Substitutions in a minibinder against a WYL domain-containing protein

The starting design is a 63-residue minibinder that lays one strand alongside a strand of its target, a WYL domain-containing protein from Hyphomicrobiales, and rests two helices on the neighbouring surface. All structures and outcomes here are computed predictions, untested by experiment.

Target sequence: MRQLYGTRGFLAWLDERARGQEPSSIDSDTTPLEQIDDLFYRYVAGRTLTHRREFRCVKVEKNPVWEFKTPDVRIFGWFPMKDCFVAVYGDSADRVKDHDLYRGYRLEVRRIRREMGVEESLYGEGSVPNDVLSP

Starting binder sequence: MEVKLTPEEQKEFEKIAKEFKELFGAEVRPSTKEEALSSKEGKIGYAYTPKGKTFFLDFVPKN

The predicted pose of the binder on its target:
């Protein structure tokens, strides 16, 4: 079993934007919200996720920021420890790709993490899948 | 605002609160969706459980 938390900003985004603003991709019969619900359920249930397709390290560094991915959504956050994710920001996959927002979201996650005042040991270390998720 | 939980929800929340305190050093209590949405700070405002339930969280600051 895995843990999933979300910031208030992520919750606000989830409530307002994912429900009705993003069209489903041509390759999906599900809405962005349904895609997020399915991903989150599989994550907390401990199901195997596909590296790079469903999650990846945004940039290799000491305390990396990670993204979860669905066809229509990108979710940025970090793992304070293995199998524990804090979702901080979400956006449409098209916006992130078209405007190259990866660095911007990475820096914002790092800012929010710092402002939350958590101990540095809870920033999480490691940039490979086994550092953040059990198989 | 006070949030009422079923006995099963109370047990789940107590596990979440214990883990949250161990991880982040902070106490949380159940909150409403509206209270969680009203904050503009980057504080954690909800938890998603293995049973697919969502708890909205409010921080109880330490002294």
């Amino acid at each position: 079993m895995r843990q999933l938390y979300g910031t208030r900003g992520f919750l606000a985004w989830l409530d307002e934007r994912a429900r009705g603003q993003e069209p489903s991709s041509i390759d999906s019969d599900t809405t962005p919200l349904e895609q997020i619900d399915d991903l989150f359920y599989r994550y907390v249930a401990g199901r195997t996720l596909t590296h790079r397709r469903e999650f990846r390290c945004v940039k290799v560094e000491k305390n990396p920021v990670w993204e979860f991915k669905t066809p229509d959504v990108r979710i940025f956050g970090w793992f304070p420890m293995k199998d524990c994710f804090v979702a901080v920001y979400g956006d449409s996959a098209d916006r992130v790709k078209d405007h190259d927002l990866y660095r911007g979201y990475r820096l914002e996650v790092r800012r929010i993490r710092r402002e939350m005042g958590v101990e540095e040991s809870l920033y999480g270390e490691g940039s490979v899948p086994n550092d953040v998720l059990s198989p | 605002m006070e949030v009422k939980l079923t006995p099963e929800e109370q047990k789940e929340f107590e596990k979440i609160a214990k883990e949250f305190k161990e991880l982040f050093g902070a106490e949380v209590r159940p909150s409403t969706k509206e209270e969680a949405l009203s904050s503009k700070e980057g504080k954690i405002g909800y938890a998603y459980t293995p049973k697919g339930k969502t708890f909205f969280l409010d921080f109880v600051p330490k002294n």

Binder Gly45, Tyr46 and Tyr48 form backbone hydrogen bonds with the target strand at Gly6 and Leu4. On the binder's first helix, Phe20 meets target Tyr5, while Leu23 and Phe24 cover a nonpolar patch around target Pro80 and Met81. On the second, Leu37 lies against target Leu11, and Lys33 forms a salt bridge with target Asp15. Each round alters the best binder so far, called the parent sequence, and is compared with it.

Round 1. Glutamate 35 changes to aspartate and alanine 36 to glutamate, in the second helix. Both original residues graze target Arg8, and Ala36 also brushes target Leu11. Predicted binding is greatly reduced. The variant cannot be placed reliably on the target; one possibility is that glutamate crowds a space suited to alanine.

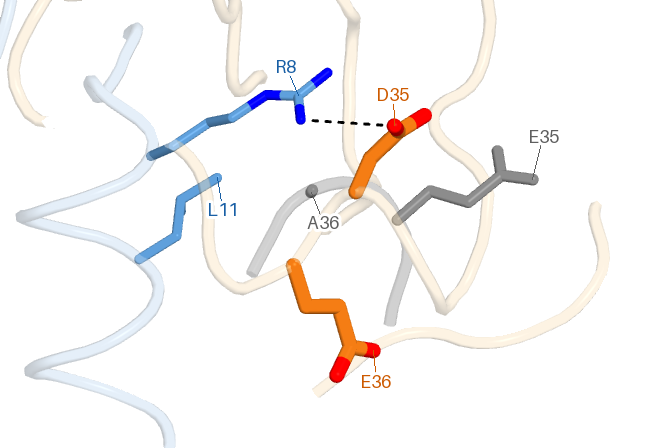
Glutamate 35 to aspartate and alanine 36 to glutamate near target Arg8 and Leu11, with old side chains gray, new ones orange and target residues blue. Throughout, dashed lines are the polar contacts of just the one model drawn; the discussion ignores those that don't recur across predictions.

Round 2. Glycine 45, which pairs with target Gly6 through its backbone, changes to valine. Predicted affinity increases greatly, and the variant becomes the parent sequence. Val45 keeps the pairing and adds packing against target Arg8 and Leu11. Nearby, binder Ser39 and Glu41 gain backbone hydrogen bonds, although Asp58 loses its salt bridge to target Arg8. Valine probably both fills space and steadies the strand, a shape that β-branched residues favor.

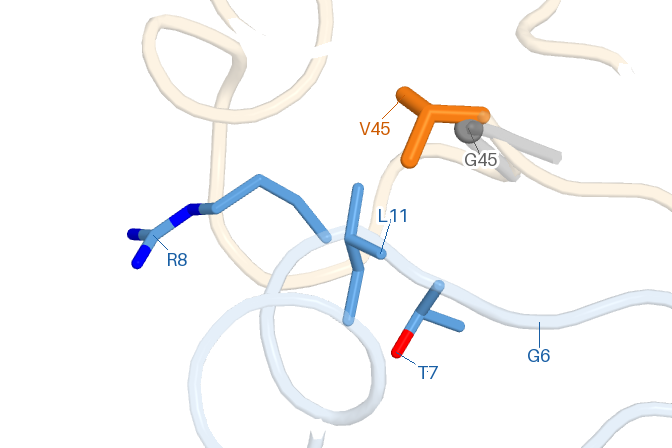
Glycine 45 to valine, with target Gly6, Thr7, Arg8 and Leu11.

Round 3. Glutamate 41 changes to isoleucine and tyrosine 46 to phenylalanine. The loop glutamate hydrogen-bonds to target Arg8, Gly9 and Tyr89; the tyrosine covers target Gly6, Leu11 and Leu14. Predicted binding is essentially unchanged, and neither substitution is kept. Ile41 retains the bond to target Gly9, and Phe46 meets target Phe10 and Leu11, suggesting that the tyrosine hydroxyl is dispensable in this setting.

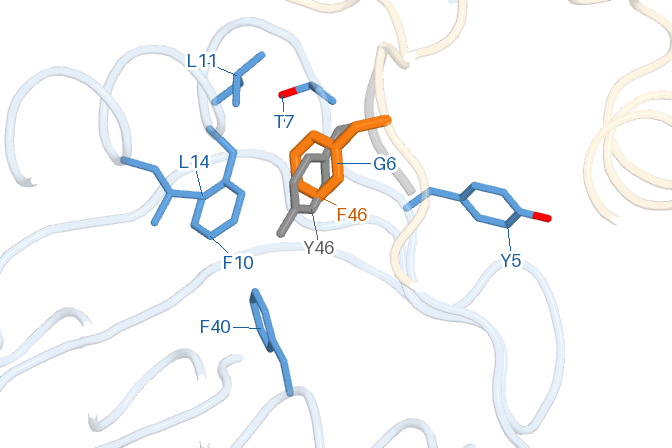
Tyrosine 46 to phenylalanine, with target Gly6, Phe10, Leu11 and Leu14.

Round 4. Tyrosine 46, over target Leu11 and Leu14, changes to valine, and alanine 47, against target Tyr5, to glycine. The variant is a far poorer predicted binder. No dependable model of the complex emerges, but removing the ring and loosening the strand could each contribute.

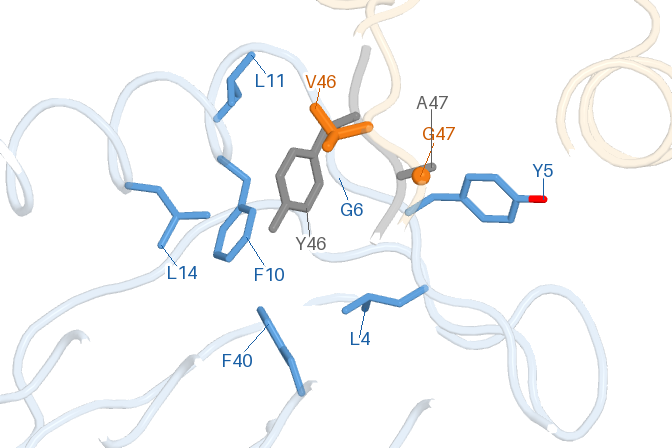
Tyrosine 46 to valine and alanine 47 to glycine, with target Tyr5, Gly6, Leu11 and Leu14.

Round 5. Serine 39, in a loop bonded to target Arg8, changes to asparagine, and phenylalanine 56, on a strand touching target Leu11, to tyrosine. The variant comes out about level in the prediction and is set aside. Both new residues reproduce the old contacts, so their polar groups apparently add little.

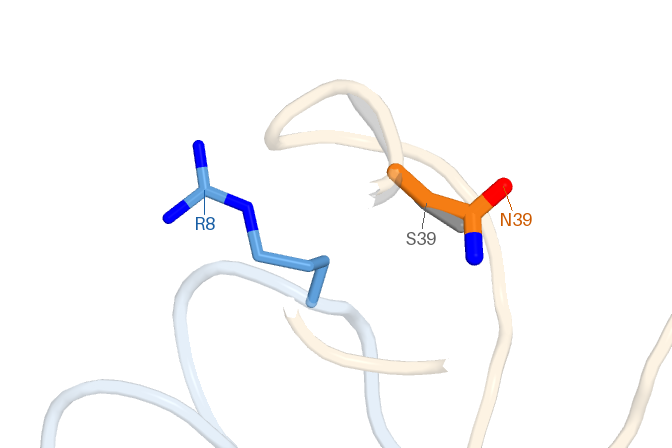
Serine 39 to asparagine, beside target Arg8.

Round 6. Leucine 23, touching target Met81, changes to isoleucine, and alanine 26, a loop residue without lasting target contact, to glutamate. Predicted binding is improved, and both substitutions are carried forward. Ile23 reaches target Tyr5 and Cys84 as well as Met81, while Glu26 finds no steady partner. A better fit at position 23 is plausible, though the two effects are not separated.

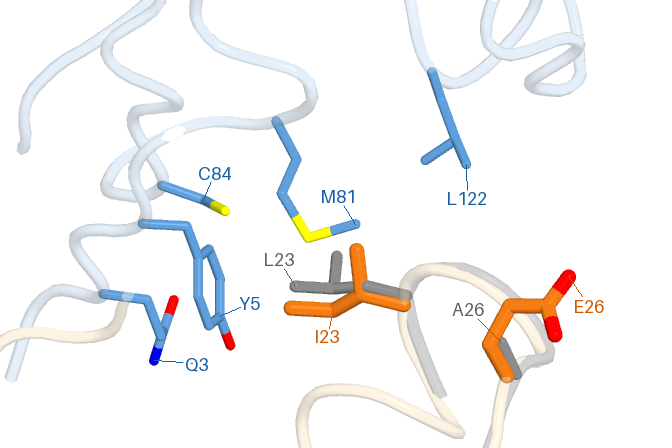
Leucine 23 to isoleucine and alanine 26 to glutamate, with target Tyr5, Met81 and Cys84.

Round 7. Lysine 43, in a loop whose backbone bonds to target Arg8, changes to alanine. Predicted affinity holds about steady, and lysine stays. Ala43 makes the same bond, which needs no particular side chain.

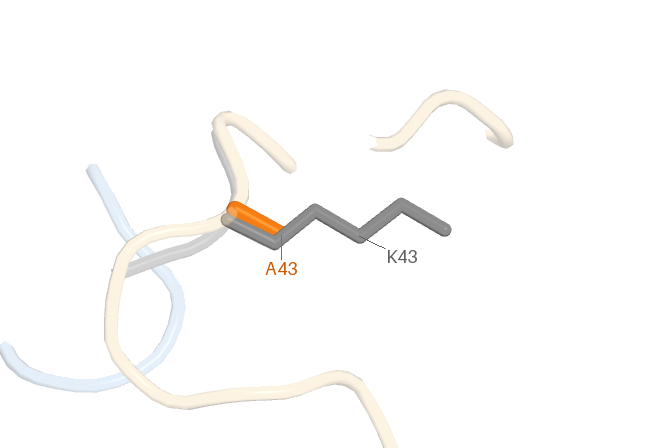
Lysine 43 to alanine, with no target residue near enough to draw.

Round 8. Glutamate 19 changes to asparagine and phenylalanine 20 to isoleucine, in the first helix. The glutamate only skims target Gln3 and Tyr5, and the phenylalanine leans on the latter. The variant comes out ahead in the prediction and becomes the parent sequence. Asn19 packs and hydrogen-bonds with target Gln3, Ile20 still meets target Tyr5, and binder Phe24 trades target Pro80 for Val86 and Met116. Together, the smaller side chains may let the helix settle better.

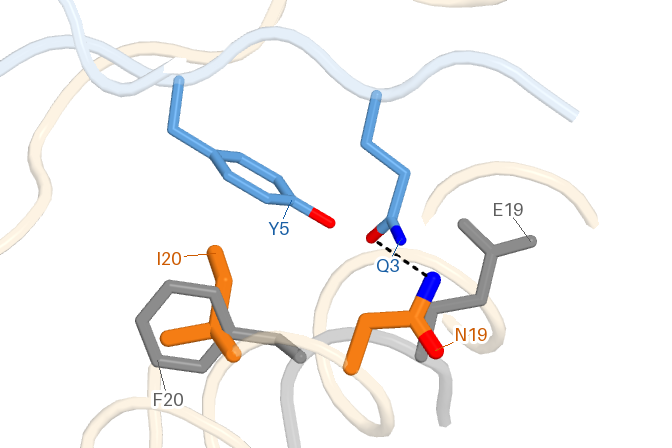
Glutamate 19 to asparagine and phenylalanine 20 to isoleucine, with target Gln3 and Tyr5.

Round 9. Lysine 43, which now touches target Met116 and bonds to its backbone, changes to arginine. Predicted binding is about the same, and the parent sequence stands. Arg43 gives up those contacts and only brushes target Gly6 to Arg8, suggesting that this side chain contributes little.

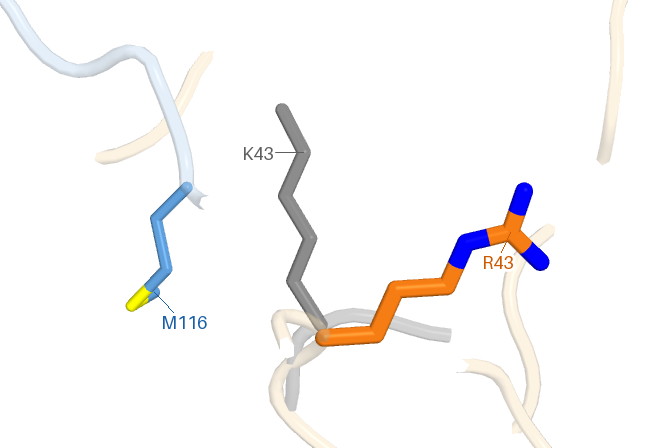
Lysine 43 to arginine, with target Met116.

Round 10. Isoleucine 23, now against target Pro80 and Met81, changes to tryptophan, and leucine 37, against target Leu11, Ala12 and Asp15, to isoleucine. Predicted affinity decreases. Ile37 keeps the same partners and Trp23 spreads onto target Gln3, Tyr5, Cys84 and Leu122, but binder Tyr46 loses target Phe40. The bulky ring may displace its neighbours, or isoleucine may suit the second helix less well.

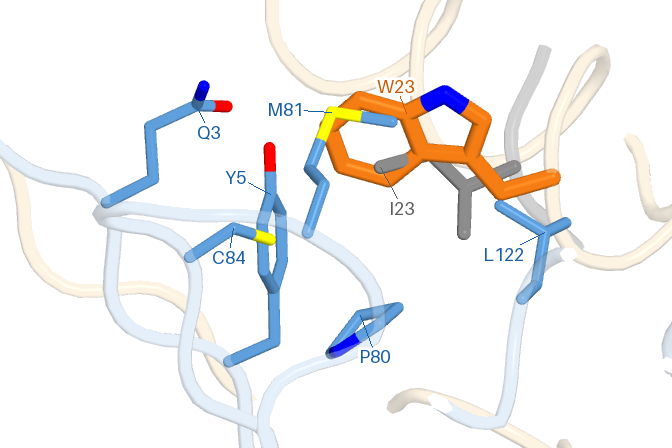
Isoleucine 23 to tryptophan, with target Gln3, Tyr5, Met81, Cys84 and Leu122.

Round 11. Tyrosine 46 changes to tryptophan and tyrosine 48 to phenylalanine. The former covers target Phe10, Leu11, Leu14 and Phe40; the latter touches target Leu4, Phe40, Tyr41 and Val44 and hydrogen-bonds to target Asp37. The variant is a comparable predicted binder and is not adopted. Trp46 adds target Leu4 and Tyr5, while Phe48 loses target Asp37 and Tyr41. These differences may be minor or may cancel.

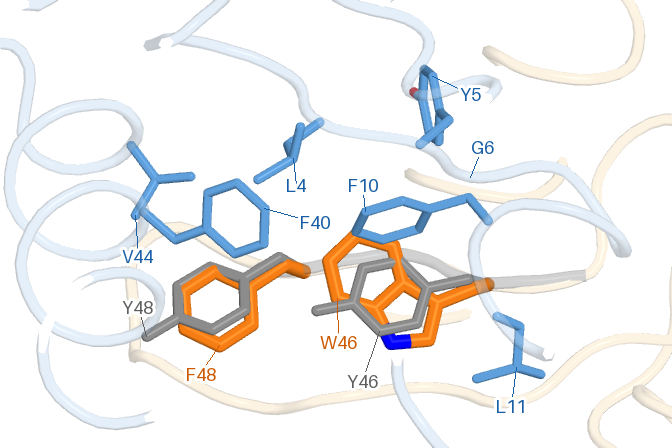
Tyrosine 46 to tryptophan and tyrosine 48 to phenylalanine, with target Leu4, Phe10, Phe40 and Val44.

Round 12. Isoleucine 20, on target Tyr5, changes to valine, and tyrosine 46, on the patch around target Phe10, to tryptophan. Predicted binding is effectively unchanged, so neither is retained. Val20 keeps its partner and Trp46 again extends to target Leu4 and Tyr5. The larger ring seems to fit without clear benefit.

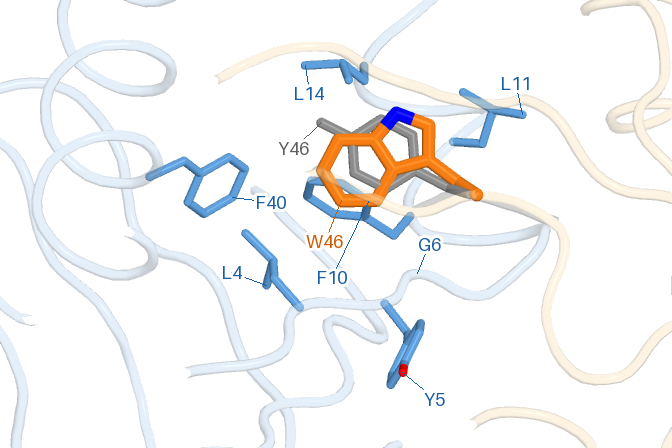
Tyrosine 46 to tryptophan, with target Leu4, Tyr5, Phe10 and Phe40.

Round 13. Tyrosine 46, whose reach includes target Leu14 and Phe40, changes to phenylalanine, and lysine 51, in a loop grazing target Tyr41, to aspartate. The variant comes out behind in the prediction. Phe46 reaches neither Leu14 nor Phe40 of the target, and Asp51 has no steady partner. Since phenylalanine is tolerated in round 3, the cost may lie with aspartate or depend on the newer parent sequence.

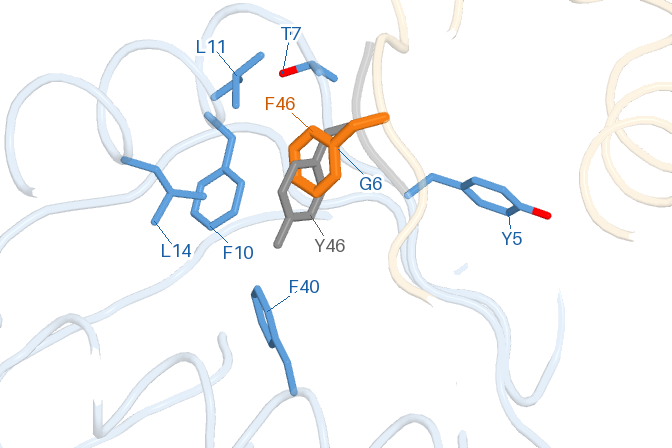
Tyrosine 46 to phenylalanine, with target Phe10, Leu11, Leu14 and Phe40.

Round 14. Isoleucine 16, in the first helix and lightly touching target Tyr5, changes to tyrosine, and valine 45, against target Thr7, Arg8 and Leu11, to alanine. Predicted affinity decreases sharply. Tyr16 rests on target Tyr5, while Ala45 loses target Thr7. Round 2 suggests that removing valine is costly, although the added ring may also interfere.

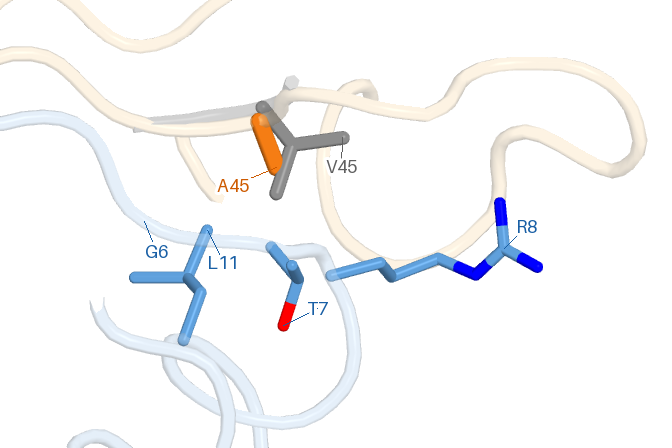
Valine 45 to alanine, with target Gly6, Thr7, Arg8 and Leu11.

Round 15. Isoleucine 23, on target Pro80 and Met81, changes to valine, and alanine 47, on target Tyr5, to glutamate. The variant is a much poorer predicted binder. Val23 holds only target Met81, Glu47 still meets target Tyr5, and binder Asn19 loses its hydrogen bond. A charge in this nonpolar region is a likely burden, perhaps compounded by thinner packing at position 23.

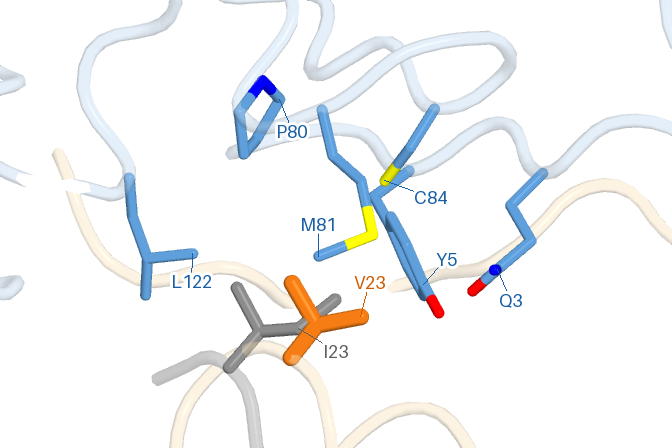
Isoleucine 23 to valine, with target Tyr5, Pro80 and Met81.

Round 16. Asparagine 19, packed against and hydrogen-bonded to target Gln3, changes to threonine. Predicted binding is reduced. Thr19 keeps a bond to that glutamine but shifts its packing to target Tyr5, suggesting that shape matters here as well as hydrogen bonding.

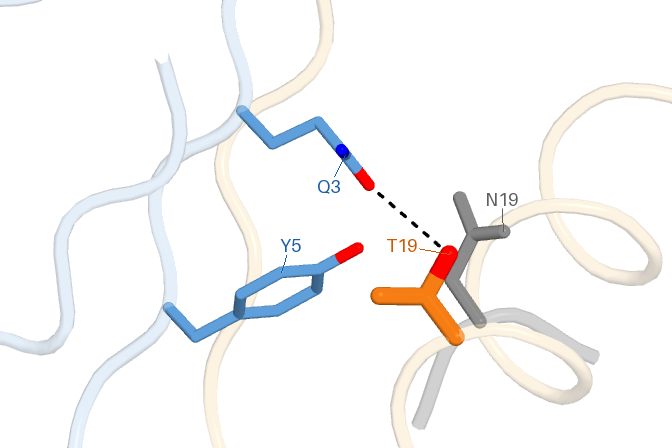
Asparagine 19 to threonine, with target Gln3 and Tyr5.

Round 17. In the loop before the pairing strand, lysine 40, which skims target Arg8, changes to tryptophan, and isoleucine 44, on target Tyr5, to asparagine. The variant comes out far behind in the prediction. Trp40 remains peripheral. Asn44 leaves target Tyr5 and bonds to the backbone of target Arg8, while binder Val45 loses its pairing with target Gly6. Losing a nonpolar anchor may unsettle the strand, though neither substitution is tested alone.

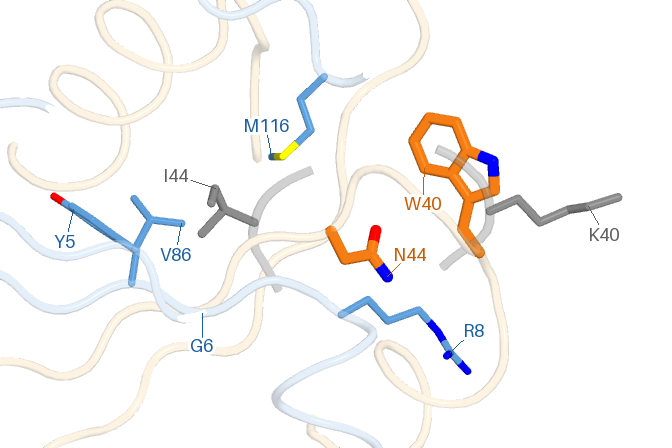
Lysine 40 to tryptophan and isoleucine 44 to asparagine, with target Tyr5, Gly6 and Arg8.

The best design overall is that of round 8, which carries Asn19, Ile20, Ile23, Glu26 and Val45. It is a far better predicted binder than the start, and its interface is modelled with confidence.

Final binder sequence: MEVKLTPEEQKEFEKIAKNIKEIFGEEVRPSTKEEALSSKEGKIVYAYTPKGKTFFLDFVPKN

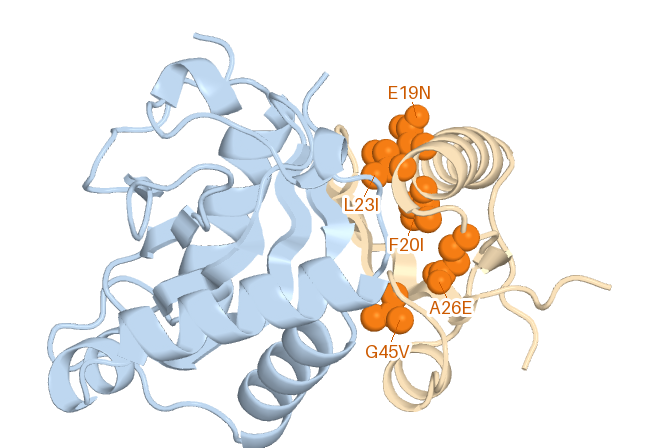
The final complex, with the target pale blue, the binder pale orange and side chains that differ from the start as orange spheres.

The predictions favor a binder strand paired with target Leu4 and Gly6 and supported by nonpolar packing. Valine at binder position 45 gives the clearest gain. Around it, on evidence from paired substitutions, they favor a nonpolar residue at 44, alanine at 47 and aromatic rings at 46 and 48, where nothing tried surpasses tyrosine. On the first helix, they favor asparagine at 19 facing target Gln3 and medium-sized branched side chains at 20 and 23 facing target Tyr5 and Met81. Binder Phe24 and Lys33 also make contacts but are never varied, while positions 39, 41, 43 and 56 tolerate the replacements tried.

The predictions disfavor glycine at 45 and threonine at 19. Less certainly, because each has a companion substitution, they also argue against alanine at 45, losing the ring at 46, glycine or glutamate at 47, a polar residue at 44, tryptophan or valine at 23, and acidic residues at 36 and 51.